Designing a nanobody against acylphosphatase

Target, acylphosphatase: MTRRVRALVSGDVQGVGYRWFVRGRAQERGLGGSATNLADGRVEVVLEGPDDDVLAVLRGLTGPDAAGRPTGADVVDEDPQSESGFRTG

Starting nanobody, numbered sequentially along its chain: QVQLQESGGGLVQAGGSLKLSCTASGLSIRYHDMGWFRQIARKKREFVASIDSVDGSTNYLDSVKGRFIISRDDAKNTLYLQMNSLKPEDTAVYYCAAVFMVYDPRDPEEYEYWGQGTQVTVSS

Backbone model:
Amino acid sequence: MTRRVRALVSGDVQGVGYRWFVRGRAQERGLGGSATNLADGRVEVVLEGPDDDVLAVLRGLTGPDAAGRPTGADVVDEDPQSESGFRTG
Amino acid sequence: QVQLQESGGGLVQAGGSLKLSCTASGLSIRYHDMGWFRQIARKKREFVASIDSVDGSTNYLDSVKGRFIISRDDAKNTLYLQMNSLKPEDTAVYYCAAVFMVYDPRDPEEYEYWGQGTQVTVSS
Repeated sequence: MTRRVRALVSGDVQGVGYRWFVRGRAQERGLGGSATNLADGRVEVVLEGPDDDVLAVLRGLTGPDAAGRPTGADVVDEDPQSESGFRTG
Repeated sequence: QVQLQESGGGLVQAGGSLKLSCTASGLSIRYHDMGWFRQIARKKREFVASIDSVDGSTNYLDSVKGRFIISRDDAKNTLYLQMNSLKPEDTAVYYCAAVFMVYDPRDPEEYEYWGQGTQVTVSS
């Protein structure tokens, strides 16, 4: 099944390589989506692709290998948008 | 904004049953570790039950095992606590709690979001 999630990641996550960390993990699994710095200091992460691959990347967003110091995430489901490729902004 | 809202509390006689609900907005509970805690006035919040977001595994306070059942309905974005064989010592305010991931699901300090609570009163 194809899944799309949006995660708002909090912590020390801007200016520390976090978006590149997410892109790397998404690219390893061929996921579409994005990682975007928000004005409030969080990073917005969108992941789209096969269920197991999306869940694996999602659960690593605050894991010990993450760049910076992520402290939490607020996650919602979204309708799939057929995105390919992963963007950073 | 994330909100958790409990419902289903009330007055019940010992031996009776209640089912608590907790509806979330601003997050999908599927991706979050969820728990129920309870509090008697002037005491610390006591862990009651938890359900893990990854594998659905559950934990229970020893005194409620076999009587209480935690469950979730991801489509309704709602967490439940079925409470059976209620005893007067179960009287408390019950709180729903959520966080992206916990290390120790029994530790209330690890949970980020909390509901306002629902009163359960068990009379003898």

All structures and binding outcomes here come from computation, not measurement.

Trial 1. How does the starting nanobody respond to L27I/S28R in CDR1? Prediction: It becomes a far poorer predicted binder, with no reliable placement. Originally, L27 only grazes the target, while S28 pairs backbones with target V75, rests against V76 and hydrogen-bonds to the D77 backbone. Arginine may be too bulky beside this strand.

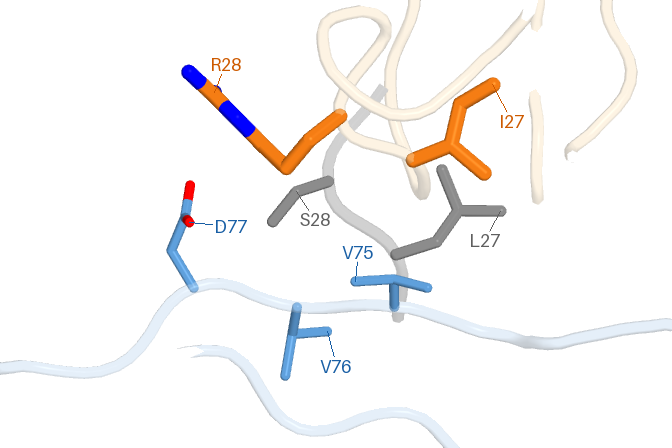
S28R/L27I near target V75, V76 and D77, with old side chains gray, new ones orange and target residues blue. Dashes in these pictures mark polar contacts in a single prediction; the text follows the consensus of the predictions, so the two can differ.

Trial 2. What about L27T/S28N in CDR1 with V54G in CDR2? Prediction: The variant scores far below the start and cannot be placed confidently. Asparagine may disturb S28's strand contacts, and glycine removes the side chain that lay against target R59.

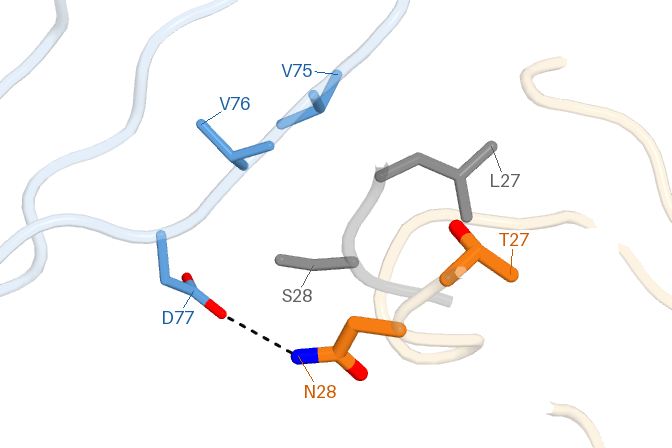
S28N/L27T beside target V75, V76 and D77.

Trial 3. What does D33T/V54D/M101V, one edit per CDR, do? Prediction: It outperforms the start in silico and becomes the best design so far. Binder D54 keeps valine's contact with target R59 and adds a salt bridge, a plausible source of the gain. V101 settles against target T62, which methionine only brushed. Position 33 makes no steady contact either way.

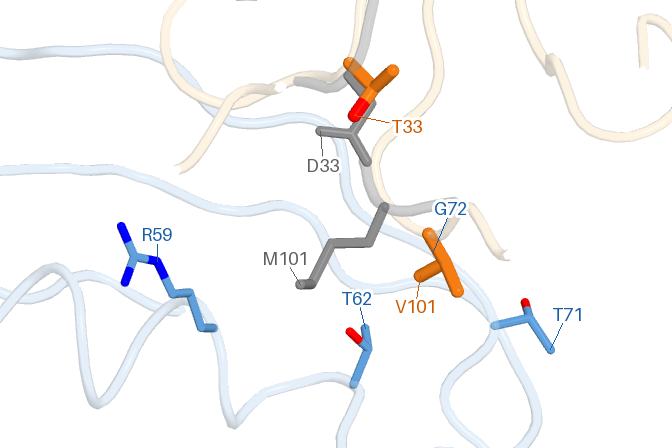
M101V/D33T with target R59, T62, T71 and G72.

Trial 4. How does V99T/Y113N in CDR3 compare with the best design so far? Prediction: It scores higher, and both edits are carried forward. N113 keeps tyrosine's hydrogen bond to target D74 without its packing, suggesting that the ring is dispensable. Binder H32 gains a hydrogen bond to the target's V75 backbone, while position 99 still has no steady contact.

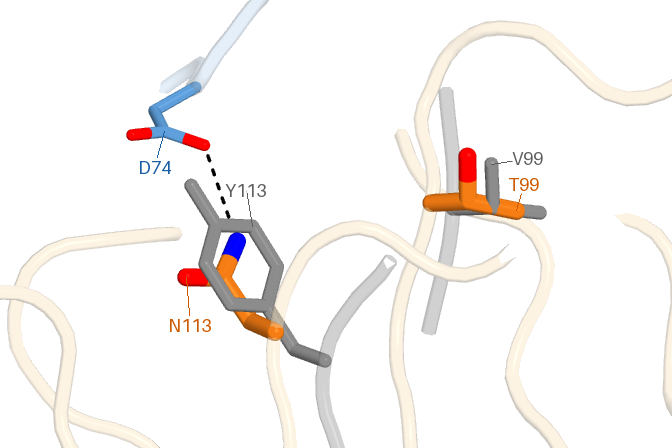
Y113N/V99T with target D74.

Trial 5. What follows from S28D in CDR1 with F100Y in CDR3? Prediction: The design underperforms by a wide margin in silico, its placement uncertain. Binder F100 had nestled among target L58, T62, A73 and V75, a largely nonpolar patch that may not suit a hydroxyl. Aspartate at 28 could also be repelled by target D77.

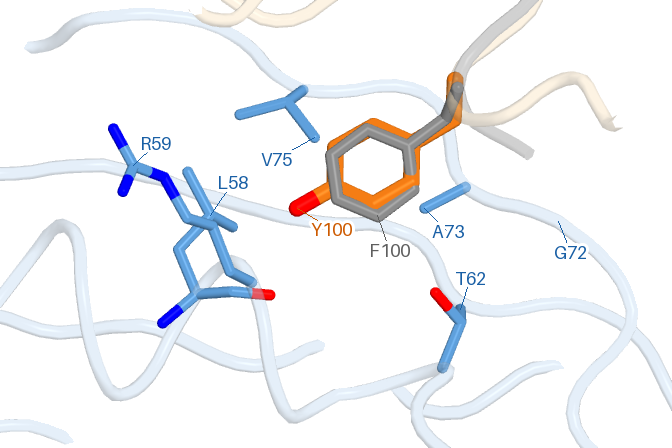
F100Y overlaid on the earlier pose, near target L58, T62, A73 and V75.

Trial 6. How does L27T/F100M/V101I, spanning CDR1 and CDR3, fare? Prediction: It is a much poorer predicted binder, and no dependable complex emerges. Methionine is hydrophobic but lacks F100's rigid, flat face. Isoleucine adds bulk where V101 met target T62 and T71, so either CDR3 edit could spoil the fit.

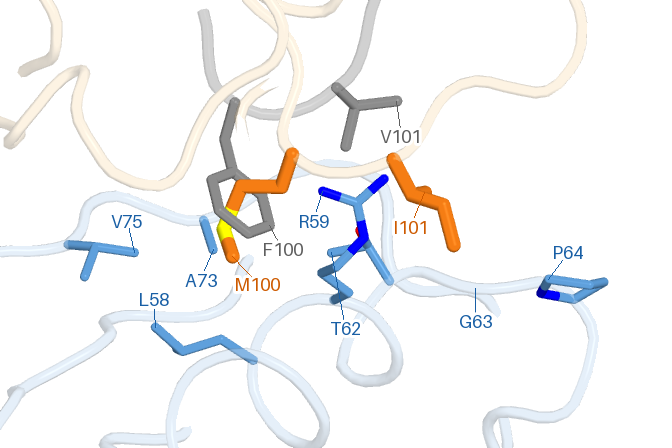
F100M/V101I near target L58, T62, A73 and V75.

Trial 7. What happens with S28Y/D54E/N113D, spread across the three CDRs? Prediction: The result scores far below the best design so far. Y28 retains the backbone pairing with target V75 but loses serine's hydrogen bond to D77. Binder D113 replaces a hydrogen bond to target D74 with a likely repulsion. E54 preserves the salt bridge to target R59, making it a less obvious cause.

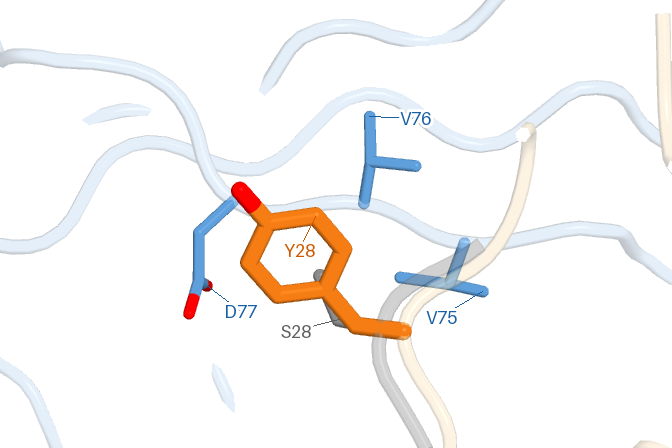
S28Y beside target V75, V76 and D77.

Trial 8. What is the effect of R30F/Y31F in CDR1 with D54S in CDR2? Prediction: The variant underperforms heavily in silico and has no trustworthy pose. Binder Y31 had hydrogen-bonded to target R3 and D77 while lying against V5, L55, L58 and V75. Phenylalanine lacks its hydroxyl, and serine cannot form D54's salt bridge. These losses may outweigh removing binder R30's positive charge from beside target R3.

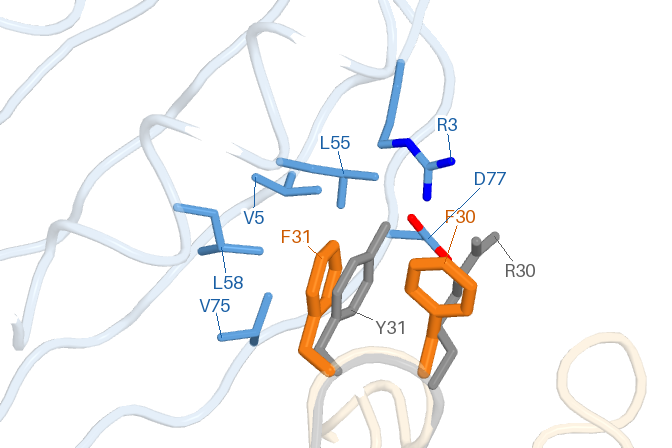
Y31F/R30F overlaid on the earlier pose, near target R3, V5, L55, L58, V75 and D77.

Trial 9. Where does F100I/E112D in CDR3 leave the design? Prediction: It scores far lower. I100 touches target G72 and A73 but loses the ring's contacts with L58, T62 and V75, probably leaving that patch poorly covered. The shorter D112 only skims the target, whereas glutamate leaned on G72.

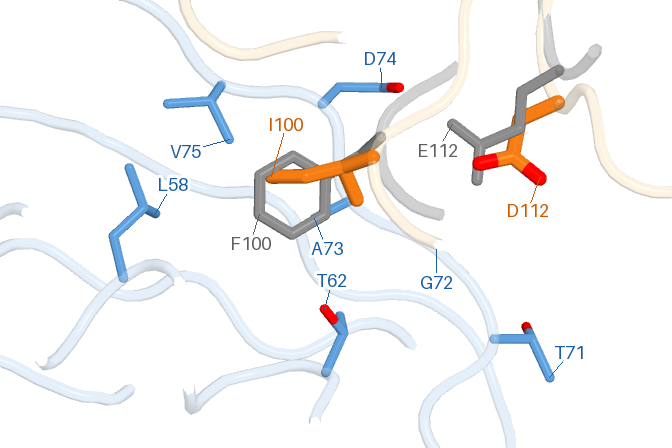
F100I/E112D with target L58, T62, G72, A73, D74 and V75.

Trial 10. How about Y103R/E112T, both in CDR3? Prediction: This is a better predicted binder and becomes the best design so far. Binder E112 touched target G72 but held a negative charge near D74. Neutral threonine only grazes D74, plausibly relieving the repulsion. Neither residue at 103 makes steady contact, so contacts cannot explain any contribution from it.

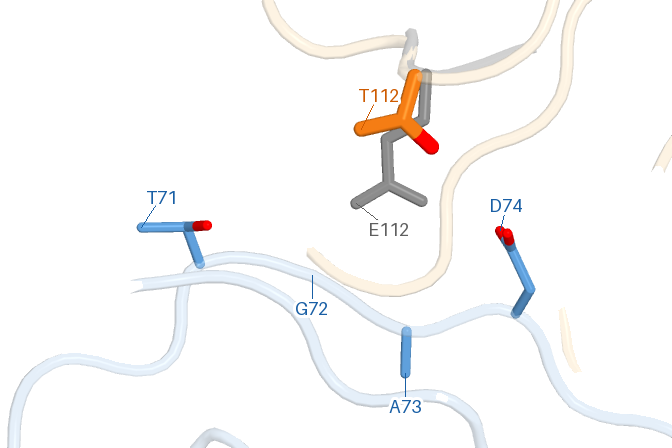
E112T beside target T71, G72, A73 and D74.

Trial 11. What does S28L/Y31S in CDR1 do? Prediction: It scores far below the best design so far, with no convincing placement. Leucine cannot offer S28's hydroxyl to the target strand. Serine at 31 is probably too small both to cover the target's hydrophobic surface and to reach R3 and D77.

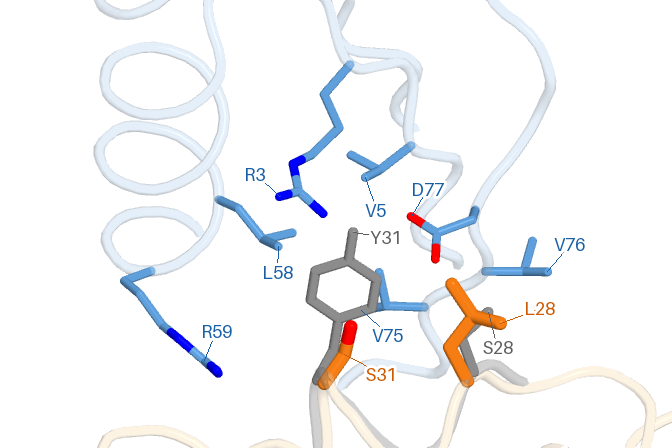
Y31S/S28L overlaid on the earlier pose, near target R3, V5, L58, V75 and D77.

Trial 12. How does L27Y/R30A in CDR1 with F100K in CDR3 perform? Prediction: It underperforms severely in silico, and its position on the target is unresolved. Alanine forfeits the salt bridge that binder R30 makes with target D77 in the best design so far. Lysine brings charge to F100's nonpolar site near target R59, which is likely costly.

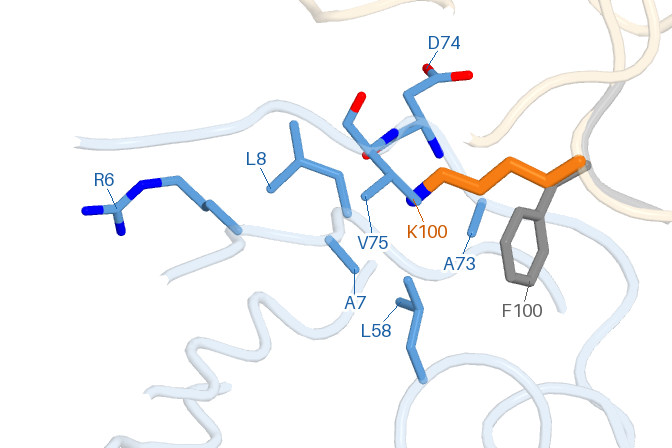
F100K overlaid on the earlier pose, near target L58, A73, D74 and V75.

Trial 13. What comes of Y31M in CDR1 with V101S in CDR3? Prediction: The variant is a far poorer predicted binder and lacks a credible pose. Methionine offers nonpolar bulk but cannot reproduce tyrosine's hydrogen bonds to target R3 and D77. Serine has less surface than valine to set against target T62.

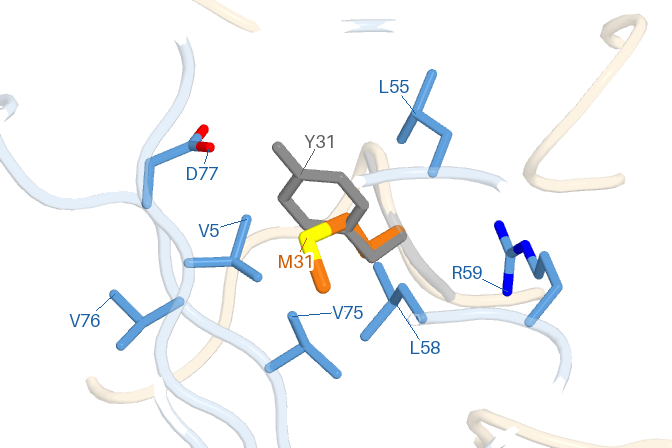
Y31M overlaid on the earlier pose, near target V5, L55, L58, V75 and D77.

Trial 14. How does V101L/N113Y in CDR3 compare? Prediction: It scores much lower. Y113 keeps the hydrogen bond to target D74 and regains its packing, but L101 only brushes T62. Binder Y31 and F100 lose their contacts with target R59, and framework V2 leaves target D74. Leucine may fit poorly, although Trial 4 also casts doubt on tyrosine.

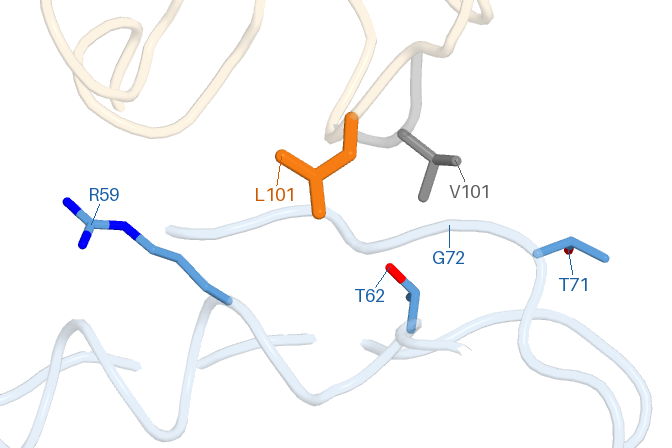
V101L near target R59, T62, T71 and G72.

Trial 15. What about H32S in CDR1 with F100D in CDR3? Prediction: In silico, the pair greatly underperforms the best design so far, leaving the binding geometry uncertain. Binder H32 had rested on target V75 and hydrogen-bonded to its backbone, which serine may be too short to do. Burying aspartate in F100's site would also mean stripping water from a charge.

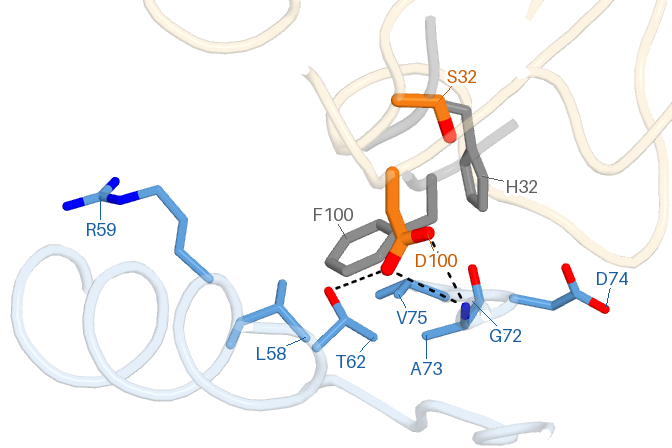
F100D/H32S near target L58, T62, A73, D74 and V75.

Trial 16. What results from Y31W in CDR1 with F100I in CDR3? Prediction: The design is a much poorer predicted binder. W31 touches more of the target and still hydrogen-bonds to D77, but loses the bonds to R3 and R59. I100 keeps only target L58 and A73, and binder H32 loses its hydrogen bond to V75. New salt bridges, binder R30 to target D51 and binder D52 to target R59, apparently do not compensate.

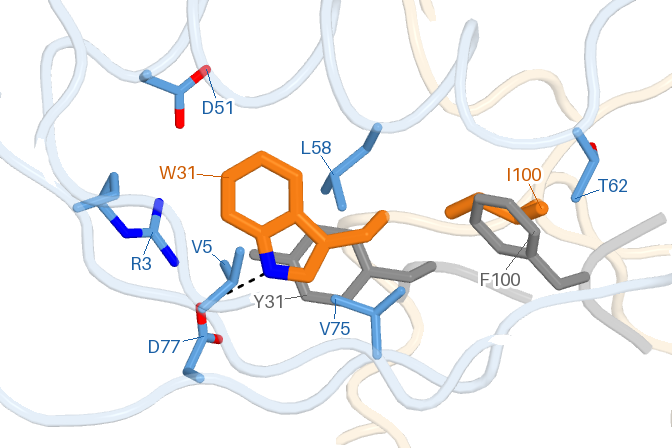
Y31W/F100I with target R3, V5, D51, L58, T62, V75 and D77.

Trial 17. How does S53A in CDR2 with F100G in CDR3 fare? Prediction: It scores well below the best design so far. Alanine loses S53's hydrogen bond to target R59, and glycine leaves F100's patch nearly untouched. Binder V101 picks up target T71 and G72, seemingly a poor substitute for the ring's contacts.

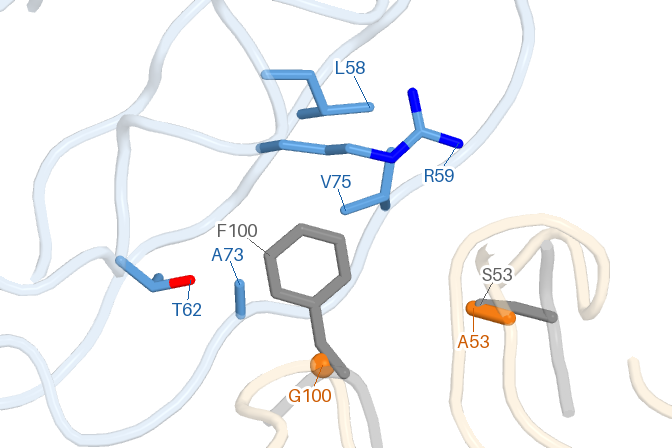
F100G/S53A with target L58, R59, T62, A73 and V75.

Trial 18. What does G26V in CDR1 with F100Y in CDR3 do? Prediction: It underperforms sharply in silico. Position 26 grazes target V76 either way. Y100 hydrogen-bonds to the target's L58 backbone but stops packing against L58 and R59. Binder Y31 and S53 also lose their hydrogen bonds to target R59, so the added hydroxyl may shift the interface.

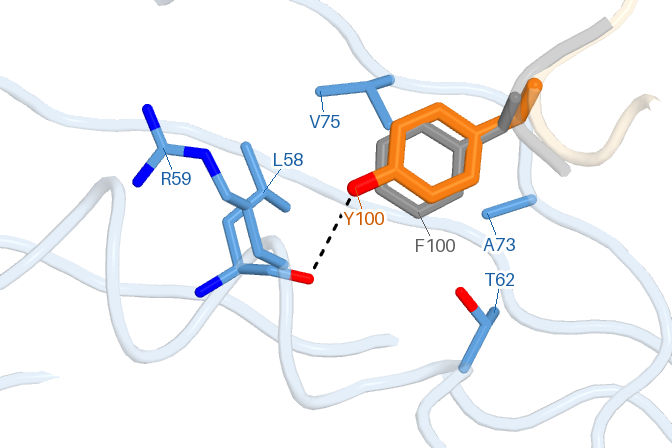
F100Y among target L58, R59, T62, A73 and V75.

The best design overall comes from Trial 10 and carries D33T/V54D/V99T/M101V/Y103R/E112T/Y113N. It is a far better predicted binder than the start, with a confidently modelled interface.

Final nanobody: QVQLQESGGGLVQAGGSLKLSCTASGLSIRYHTMGWFRQIARKKREFVASIDSDDGSTNYLDSVKGRFIISRDDAKNTLYLQMNSLKPEDTAVYYCAATFVVRDPRDPEEYTNWGQGTQVTVSS

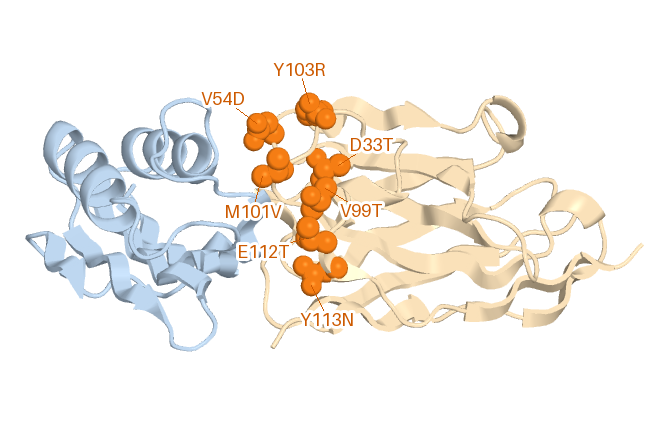
The final complex, with the target pale blue, the binder pale orange and side chains that differ from the start as orange spheres.

Because edits always came in groups, preferences at single positions remain inferences. The predictions favor two aromatic anchors on the binder: tyrosine at 31, combining hydrophobic packing with hydrogen bonds to target R3 and D77, and phenylalanine at 100, covering target L58, T62, A73 and V75. Along the target strand, they favor a small serine at 28, with R30 pairing with target D77 and H32 bonding to the V75 backbone.

Target R59 appears to suit the binder's S53 hydroxyl and D54 carboxylate, and target T62 a compact valine at 101. Near target D74, the predictions favor neutral polar side chains, T112 and N113. They argue against negative charge beside D74, larger residues at 28 and replacing either aromatic anchor, even with a close relative.